# Side-chain swaps in a minibinder against a Mor domain protein

The target was a Mor transcription activator domain-containing protein, and its sequence here may represent a single domain.

Target sequence: MARSEVDLREVQDMLPDTVRDMAGRIGLPATLVVVEQLGGTSWRIAEGRARRGEARRAALAELVGSDIEEQLHTHYRGEEIYVARCHKALVRWRDLEIVERFEQGLRDGQTARSLLSDLARQYNLSDRWIWEIVNRPSEPAPQQSTLFH

The site combined helices with a short strand, presenting alanines, leucines and a tryptophan among charged side chains. The binder had 69 residues and met this surface with two helices.

Starting binder: SDEEEDEEDERQLARLLRMARGIAREIRRAAAAGDREQAAQYRLIFNLILYQMDQTIRRLERRERRRRQ

Backbone model:
Amino acid sequence: MARSEVDLREVQDMLPDTVRDMAGRIGLPATLVVVEQLGGTSWRIAEGRARRGEARRAALAELVGSDIEEQLHTHYRGEEIYVARCHKALVRWRDLEIVERFEQGLRDGQTARSLLSDLARQYNLSDRWIWEIVNRPSEPAPQQSTLFH
Amino acid sequence: SDEEEDEEDERQLARLLRMARGIAREIRRAAAAGDREQAAQYRLIFNLILYQMDQTIRRLERRERRRRQ
Repeated sequence: MARSEVDLREVQDMLPDTVRDMAGRIGLPATLVVVEQLGGTSWRIAEGRARRGEARRAALAELVGSDIEEQLHTHYRGEEIYVARCHKALVRWRDLEIVERFEQGLRDGQTARSLLSDLARQYNLSDRWIWEIVNRPSEPAPQQSTLFH
Repeated sequence: SDEEEDEEDERQLARLLRMARGIAREIRRAAAAGDREQAAQYRLIFNLILYQMDQTIRRLERRERRRRQ
């Protein structure tokens, strides 16, 4: 949804190597969901498709979703994985989502005042802090300006 | 007996799954309400349930391995 349209490069730079490896296996958006839900924990992924493991897989799917659970099972079968806490990365991810929702709301015809109030309520932040987030410059990736010679 | 212990552990897994589903609903409700603190507290409970499921599964696996020897 809105998360898939967010530029996540800055978030990626904040991640430790083990989390970046997971992002290479299952994608960065899925990895951030895993970090948000399971950060600070270790998990054993069963090697086989034993019937007894189905209950645990179903429970994990309730937390991260069936698609993400299937990817974890496929890519980490038989491993014990540690999911690092990535608080700074998650905060930056939240802020990028706020900016995207603010900009999309303006495109949809909502007023800035209405959007600030709605976002402040949704994220449990002050209107002023939302304003600072949406007005904070983001650092774009370098790009070549020579395409129009 | 091993059969009775296996049946009890299977019942425990079913109970834990029902609890996990209930807690997942509470996490989603708290998140939708913007209550990040309550959602985080429920996530801790959820993680404990998953840990208990893993321990129950390990007991089942240990008994099965012993039977194969």

All structures and binding outcomes described here were computed, and none was measured in an assay. Each trial made one swap in the baseline, meaning the best design up to that point.

## Trial 1: alanine 24 to leucine

Changing alanine 24 to leucine in the binder's first helix sharply decreased predicted affinity. Ala24 had rested against the target's Glu62, and the variant could not be placed with confidence. There was probably too little room for the larger side chain.

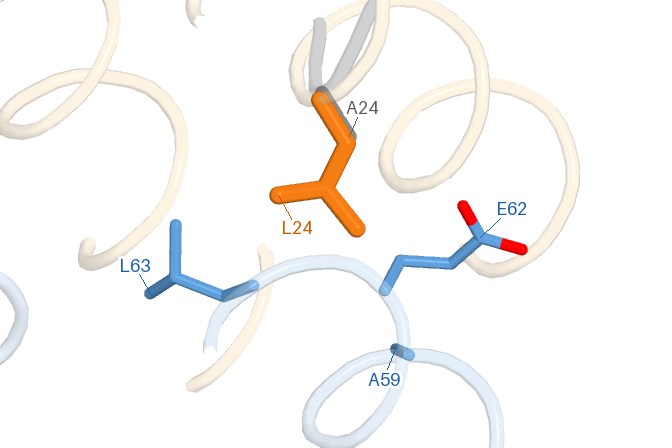
Alanine 24 (gray) to leucine (orange), overlaid on the baseline pose, with target Ala59, Glu62 and Leu63 (blue). Each close-up shows one of several predicted models, with close polar atoms joined by dashes; the text follows the consensus of the predictions, so the two can differ.

## Trial 2: aspartate 54 to serine

Computed binding went down steeply on swapping aspartate 54 to serine in the second helix. Asp54 had lain against the target's Arg56, whereas the variant had no reliable pose. Losing a negative charge beside that arginine may have been the cost.

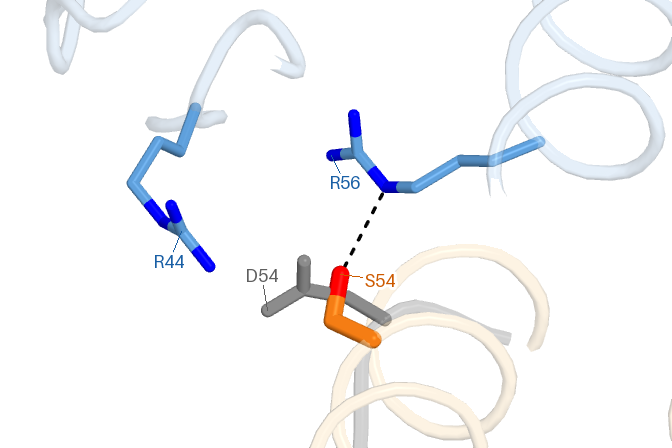
Aspartate 54 to serine, with target Arg44 and Arg56.

## Trial 3: glutamate 64 to tyrosine

The swap of glutamate 64 to tyrosine, late in the second helix, ranked lower. Glu64 had formed a salt bridge with the target's Arg52, which a neutral ring could not reproduce, and the binder's placement became uncertain.

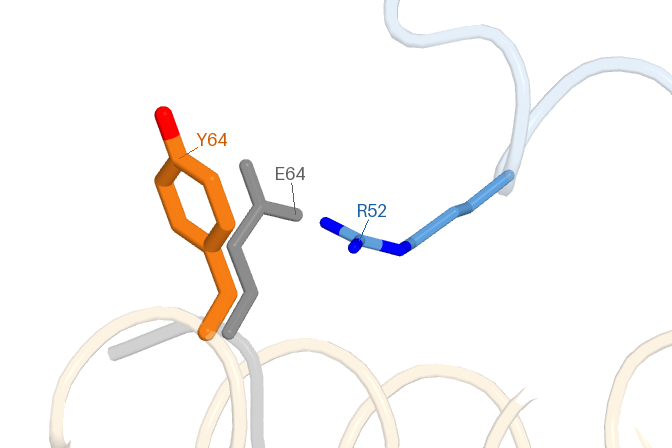
Glutamate 64 to tyrosine, with target Arg52.

## Trial 4: arginine 21 to asparagine

The calculation disfavored arginine 21 to asparagine in the first helix. Arg21 had both leaned on the target's Glu62 and paired with its charge. Asparagine, shorter and neutral, seemed ill suited to either role, and no dependable pose emerged.

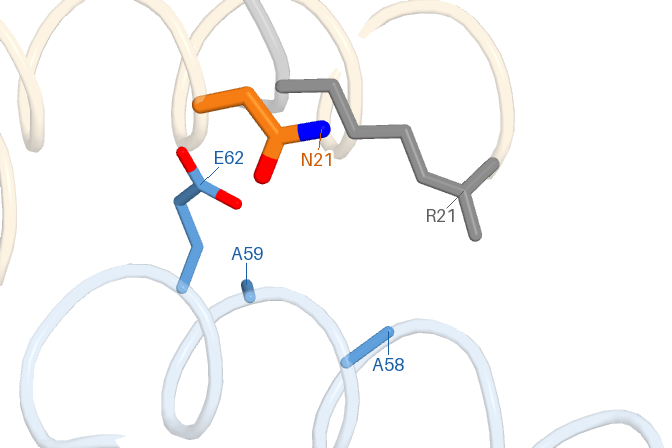
Arginine 21 to asparagine, with target Ala58, Ala59 and Glu62.

## Trial 5: leucine 50 to phenylalanine

Changing leucine 50 to phenylalanine, midway along the second helix, increased predicted affinity. Leu50 had touched only Trp43 of the target, while Phe50 also reached Arg56 and Leu60. The broad ring probably filled the space between strand and helix more completely. Binder Asp54 and Arg58 also gained salt bridges to target Arg56 and Glu80, respectively. This variant became the baseline.

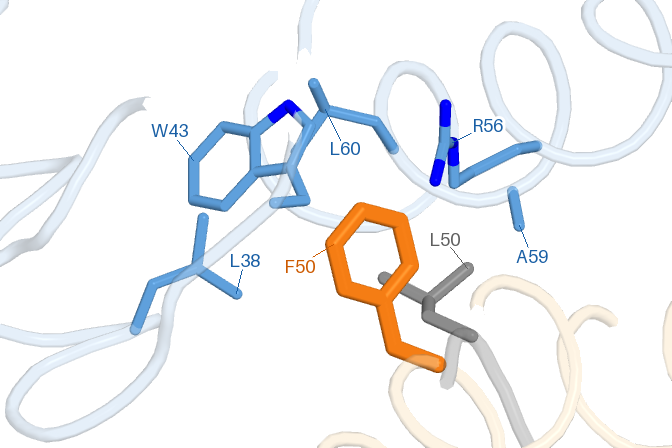
Leucine 50 to phenylalanine, with target Leu38, Trp43, Arg56, Ala59 and Leu60.

## Trial 6: arginine 28 to lysine

Swapping arginine 28 to lysine in the first helix left computed binding about level. Lysine kept the salt bridge to the target's Glu62 but not the hydrogen bond to its backbone, and binder Arg21 lost its own bridge to Glu62. A positive charge here apparently sufficed, but the swap was not retained.

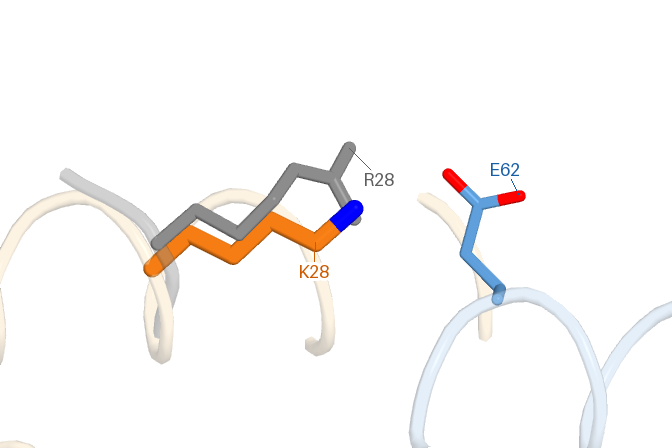
Arginine 28 to lysine, with target Glu62.

## Trial 7: arginine 58 to aspartate

By the model, arginine 58 to aspartate in the second helix made the design less likely to bind. A salt bridge to the target's Glu80 gave way to one with its Arg44, and binder Phe50 gained contact with target Ala59. These contacts did not readily explain the decline.

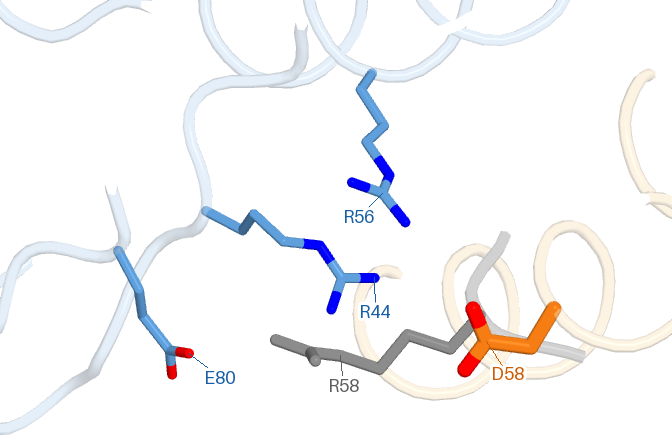
Arginine 58 to aspartate, with target Arg44, Arg56 and Glu80.

## Trial 8: arginine 21 to leucine

Predicted affinity decreased with arginine 21 to leucine. Leucine still lay against the target's Glu62 but could not form the salt bridge. New contacts from binder Leu13, Arg43 and Phe46 to target Ala55, Glu36 and Leu38, respectively, did not compensate. Together with the asparagine result, this suggested that position 21 needed its charge.

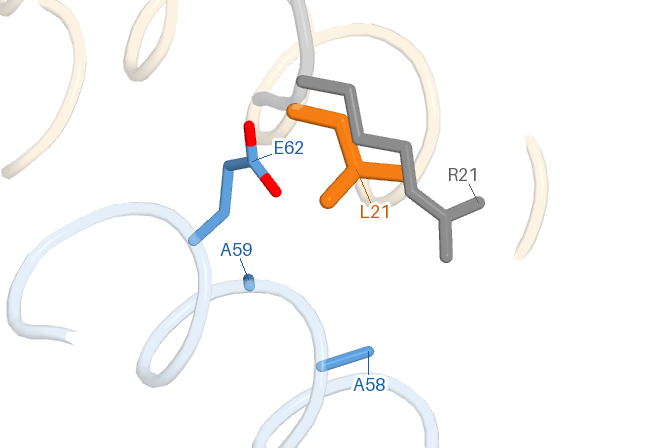
Arginine 21 to leucine, with target Ala58, Ala59 and Glu62.

## Trial 9: phenylalanine 46 to isoleucine

The swap of phenylalanine 46 to isoleucine in the second helix ranked far lower. Phe46 had covered the target's Ala59 and Leu63, but Ile46 reached only Leu63. Binder Phe50 picked up both residues and lost target Arg56. Isoleucine branches close to the backbone, a shape that may have suited neither the helix nor the local packing.

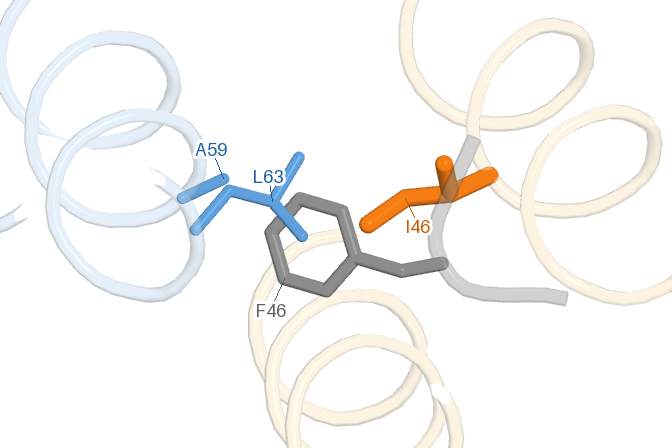
Phenylalanine 46 to isoleucine, with target Ala59 and Leu63.

## Trial 10: glycine 34 to phenylalanine

Glycine 34 to phenylalanine, in the loop between the binder's helices, was strongly disfavored by the calculation. Gly34 had only grazed the target's Arg121 and Gln122. The ring found no consistent partner, and binder Phe50 lost target Leu60. The turn may have relied on backbone angles that glycine adopts easily.

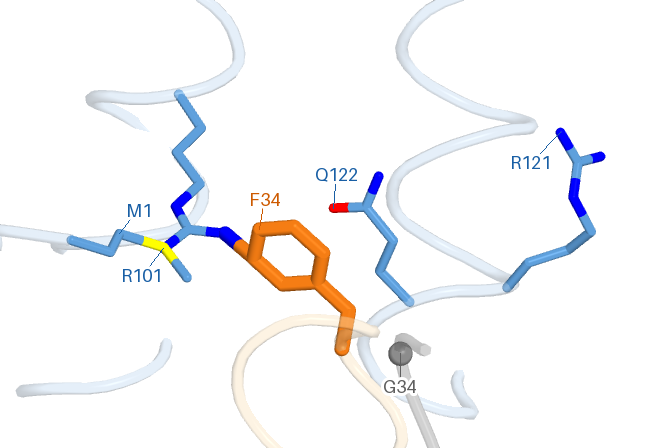
Glycine 34 to phenylalanine, with target Met1, Arg101, Arg121 and Gln122.

## Trial 11: arginine 43 to serine

Computed binding went down sharply with arginine 43 to serine in the second helix. Arg43 had rested on the target's Gln37, and serine hydrogen-bonded to that residue instead. The new bond was apparently a poor substitute for arginine's length and charge.

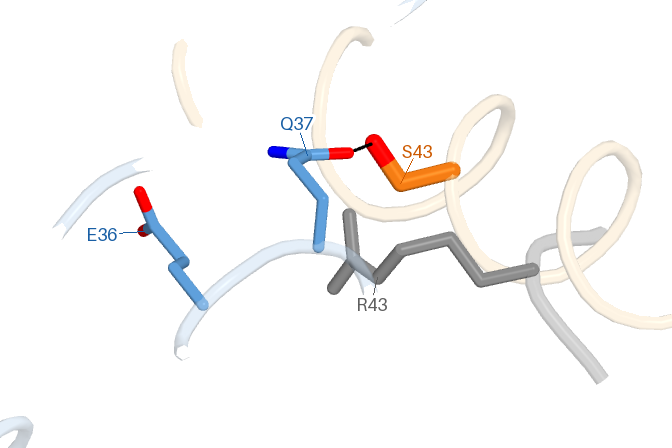
Arginine 43 to serine, with target Glu36 and Gln37.

## Trial 12: arginine 43 to glutamate

Changing arginine 43 to glutamate made the design much less likely to bind, by the model. Where arginine had met the target's Gln37, glutamate gave no trustworthy arrangement. Repulsion from target Glu36 may have contributed, although the serine result suggested that losing arginine was costly in itself.

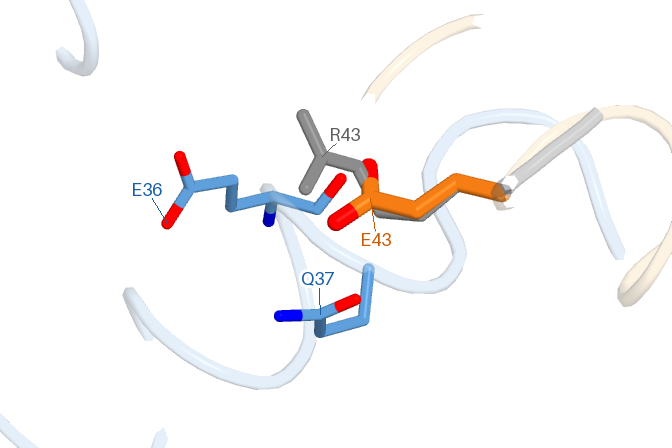
Arginine 43 to glutamate, overlaid on the baseline pose, with target Glu36 and Gln37.

## Trial 13: phenylalanine 46 to leucine

The swap of phenylalanine 46 to leucine ranked higher. The binder shifted, and Leu46 met the target's Trp43 in place of Ala59 and Leu63. Binder Ala24 and Ile27 now touched target Leu63, and binder Arg36 hydrogen-bonded to target His87. In exchange, binder Asn47, Ile57 and Arg58 lost their respective contacts with target Thr41, Arg56 and Glu80.

Leucine and isoleucine are equal in size, so their opposite outcomes pointed to shape. Leucine branches farther from the backbone and sits well in helices, which may have allowed the new fit. This variant, which also carried Phe50, became the baseline.

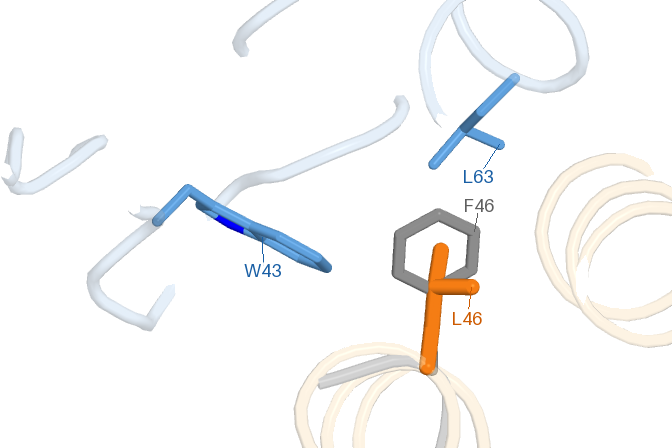
Phenylalanine 46 to leucine, with the old binder overlaid on the new pose beside target Trp43 and Leu63.

## Trial 14: arginine 43 to serine

On the new baseline, arginine 43 to serine greatly decreased predicted affinity. Arg43 had by then formed hydrogen bonds to the backbone of target Glu36 and Gln37, while lying along Gln37, Leu38 and Trp43. Serine was presumably too short to span these partners, and the variant had no well-defined pose.

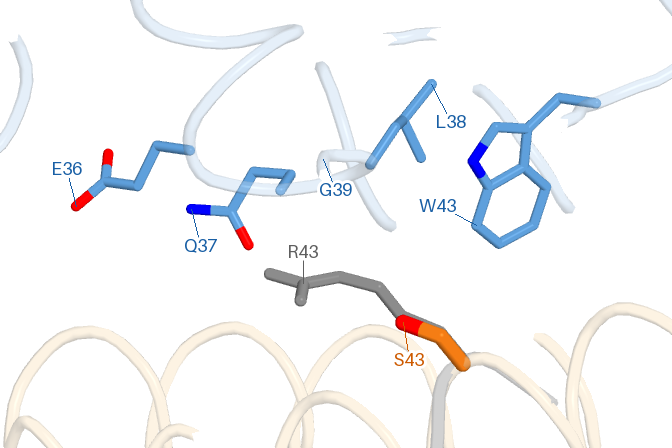
Arginine 43 to serine, overlaid on the baseline pose, with target Glu36, Gln37, Leu38, Gly39 and Trp43.

## Trial 15: arginine 25 to lysine

Predicted affinity was essentially unchanged by arginine 25 to lysine in the first helix. Arg25 had formed a salt bridge with the target's Glu62, whereas lysine made no lasting contact. With binder Arg21 also serving Glu62, that bridge was perhaps redundant. The baseline kept Arg25.

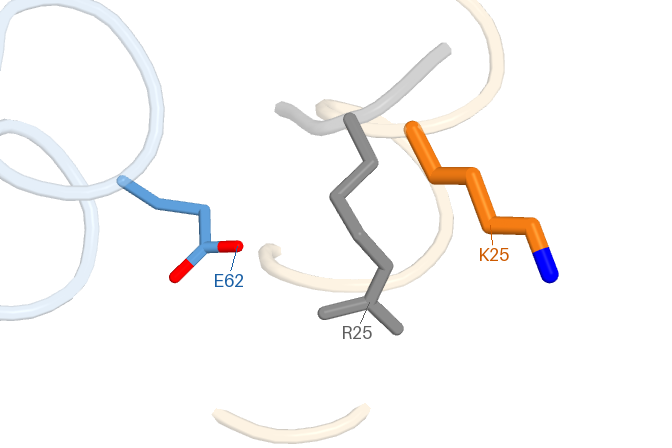
Arginine 25 to lysine, with target Glu62.

## Trial 16: leucine 46 to histidine

The calculation heavily disfavored leucine 46 to histidine. Leu46 had nestled against the target's Trp43, and the variant could not be positioned reliably. A polar ring was probably costly to bury in this hydrophobic patch.

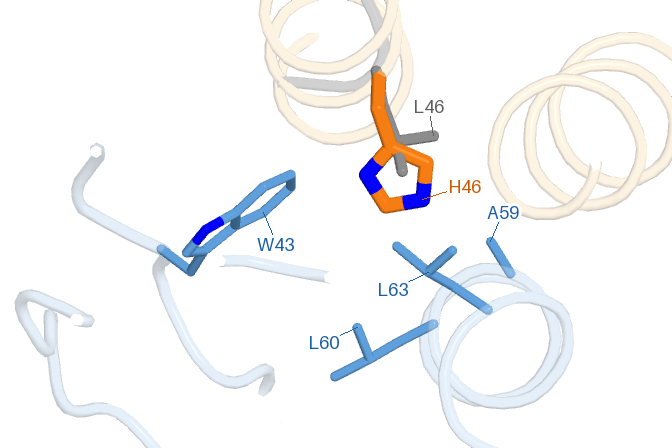
Leucine 46 to histidine, overlaid on the baseline pose, with target Trp43, Ala59, Leu60 and Leu63.

## Trial 17: alanine 31 to threonine

Computed binding went up with alanine 31 to threonine, near the end of the first helix. Ala31 had lacked a regular partner, while Thr31 reached the target's Glu36. The somewhat larger, polar side chain plausibly suited this charged edge of the site, and the swap was kept.

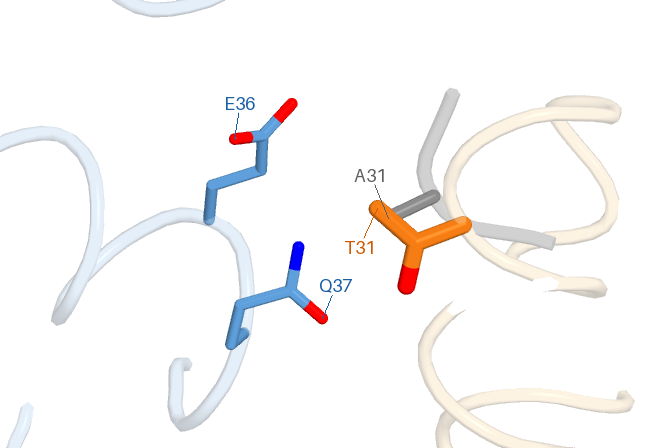
Alanine 31 to threonine, with target Glu36 and Gln37.

## The final design

The best design combined leucine 50 to phenylalanine, phenylalanine 46 to leucine and alanine 31 to threonine. It ranked far higher than the starting binder, and its interface was predicted with confidence.

Final binder: SDEEEDEEDERQLARLLRMARGIAREIRRATAAGDREQAAQYRLILNLIFYQMDQTIRRLERRERRRRQ

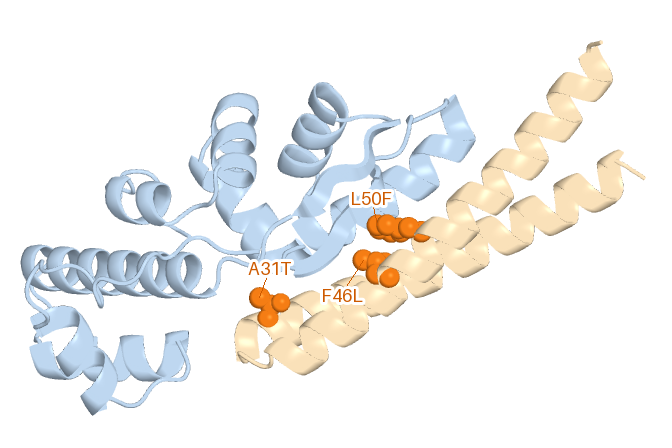
The final complex, with the target pale blue, the binder pale orange and the changed side chains as orange spheres.

## What the target wanted from a binder

The predictions favored a hydrophobic center of the right shape. Phenylalanine at binder position 50 lay against target Trp43, Arg56, Ala59 and Leu60, and leucine at 46 joined it on Trp43. Beside them, arginine at 43 supplied both packing and hydrogen bonds to the target's backbone.

Around this center, the calculation preferred complementary charges: binder Arg21 for target Glu62, Asp54 for Arg56, and Glu64 for Arg52. Threonine at 31 extended the edge toward target Glu36, and positions 25 and 28 each tolerated lysine.

The predictions argued against bulk at binder Ala24 or Gly34, isoleucine or histidine at 46, serine or glutamate at 43, and neutral replacements at 21, 54 or 64. Aspartate at 58 was also disfavored in the pose where it was tried, despite its new salt bridge.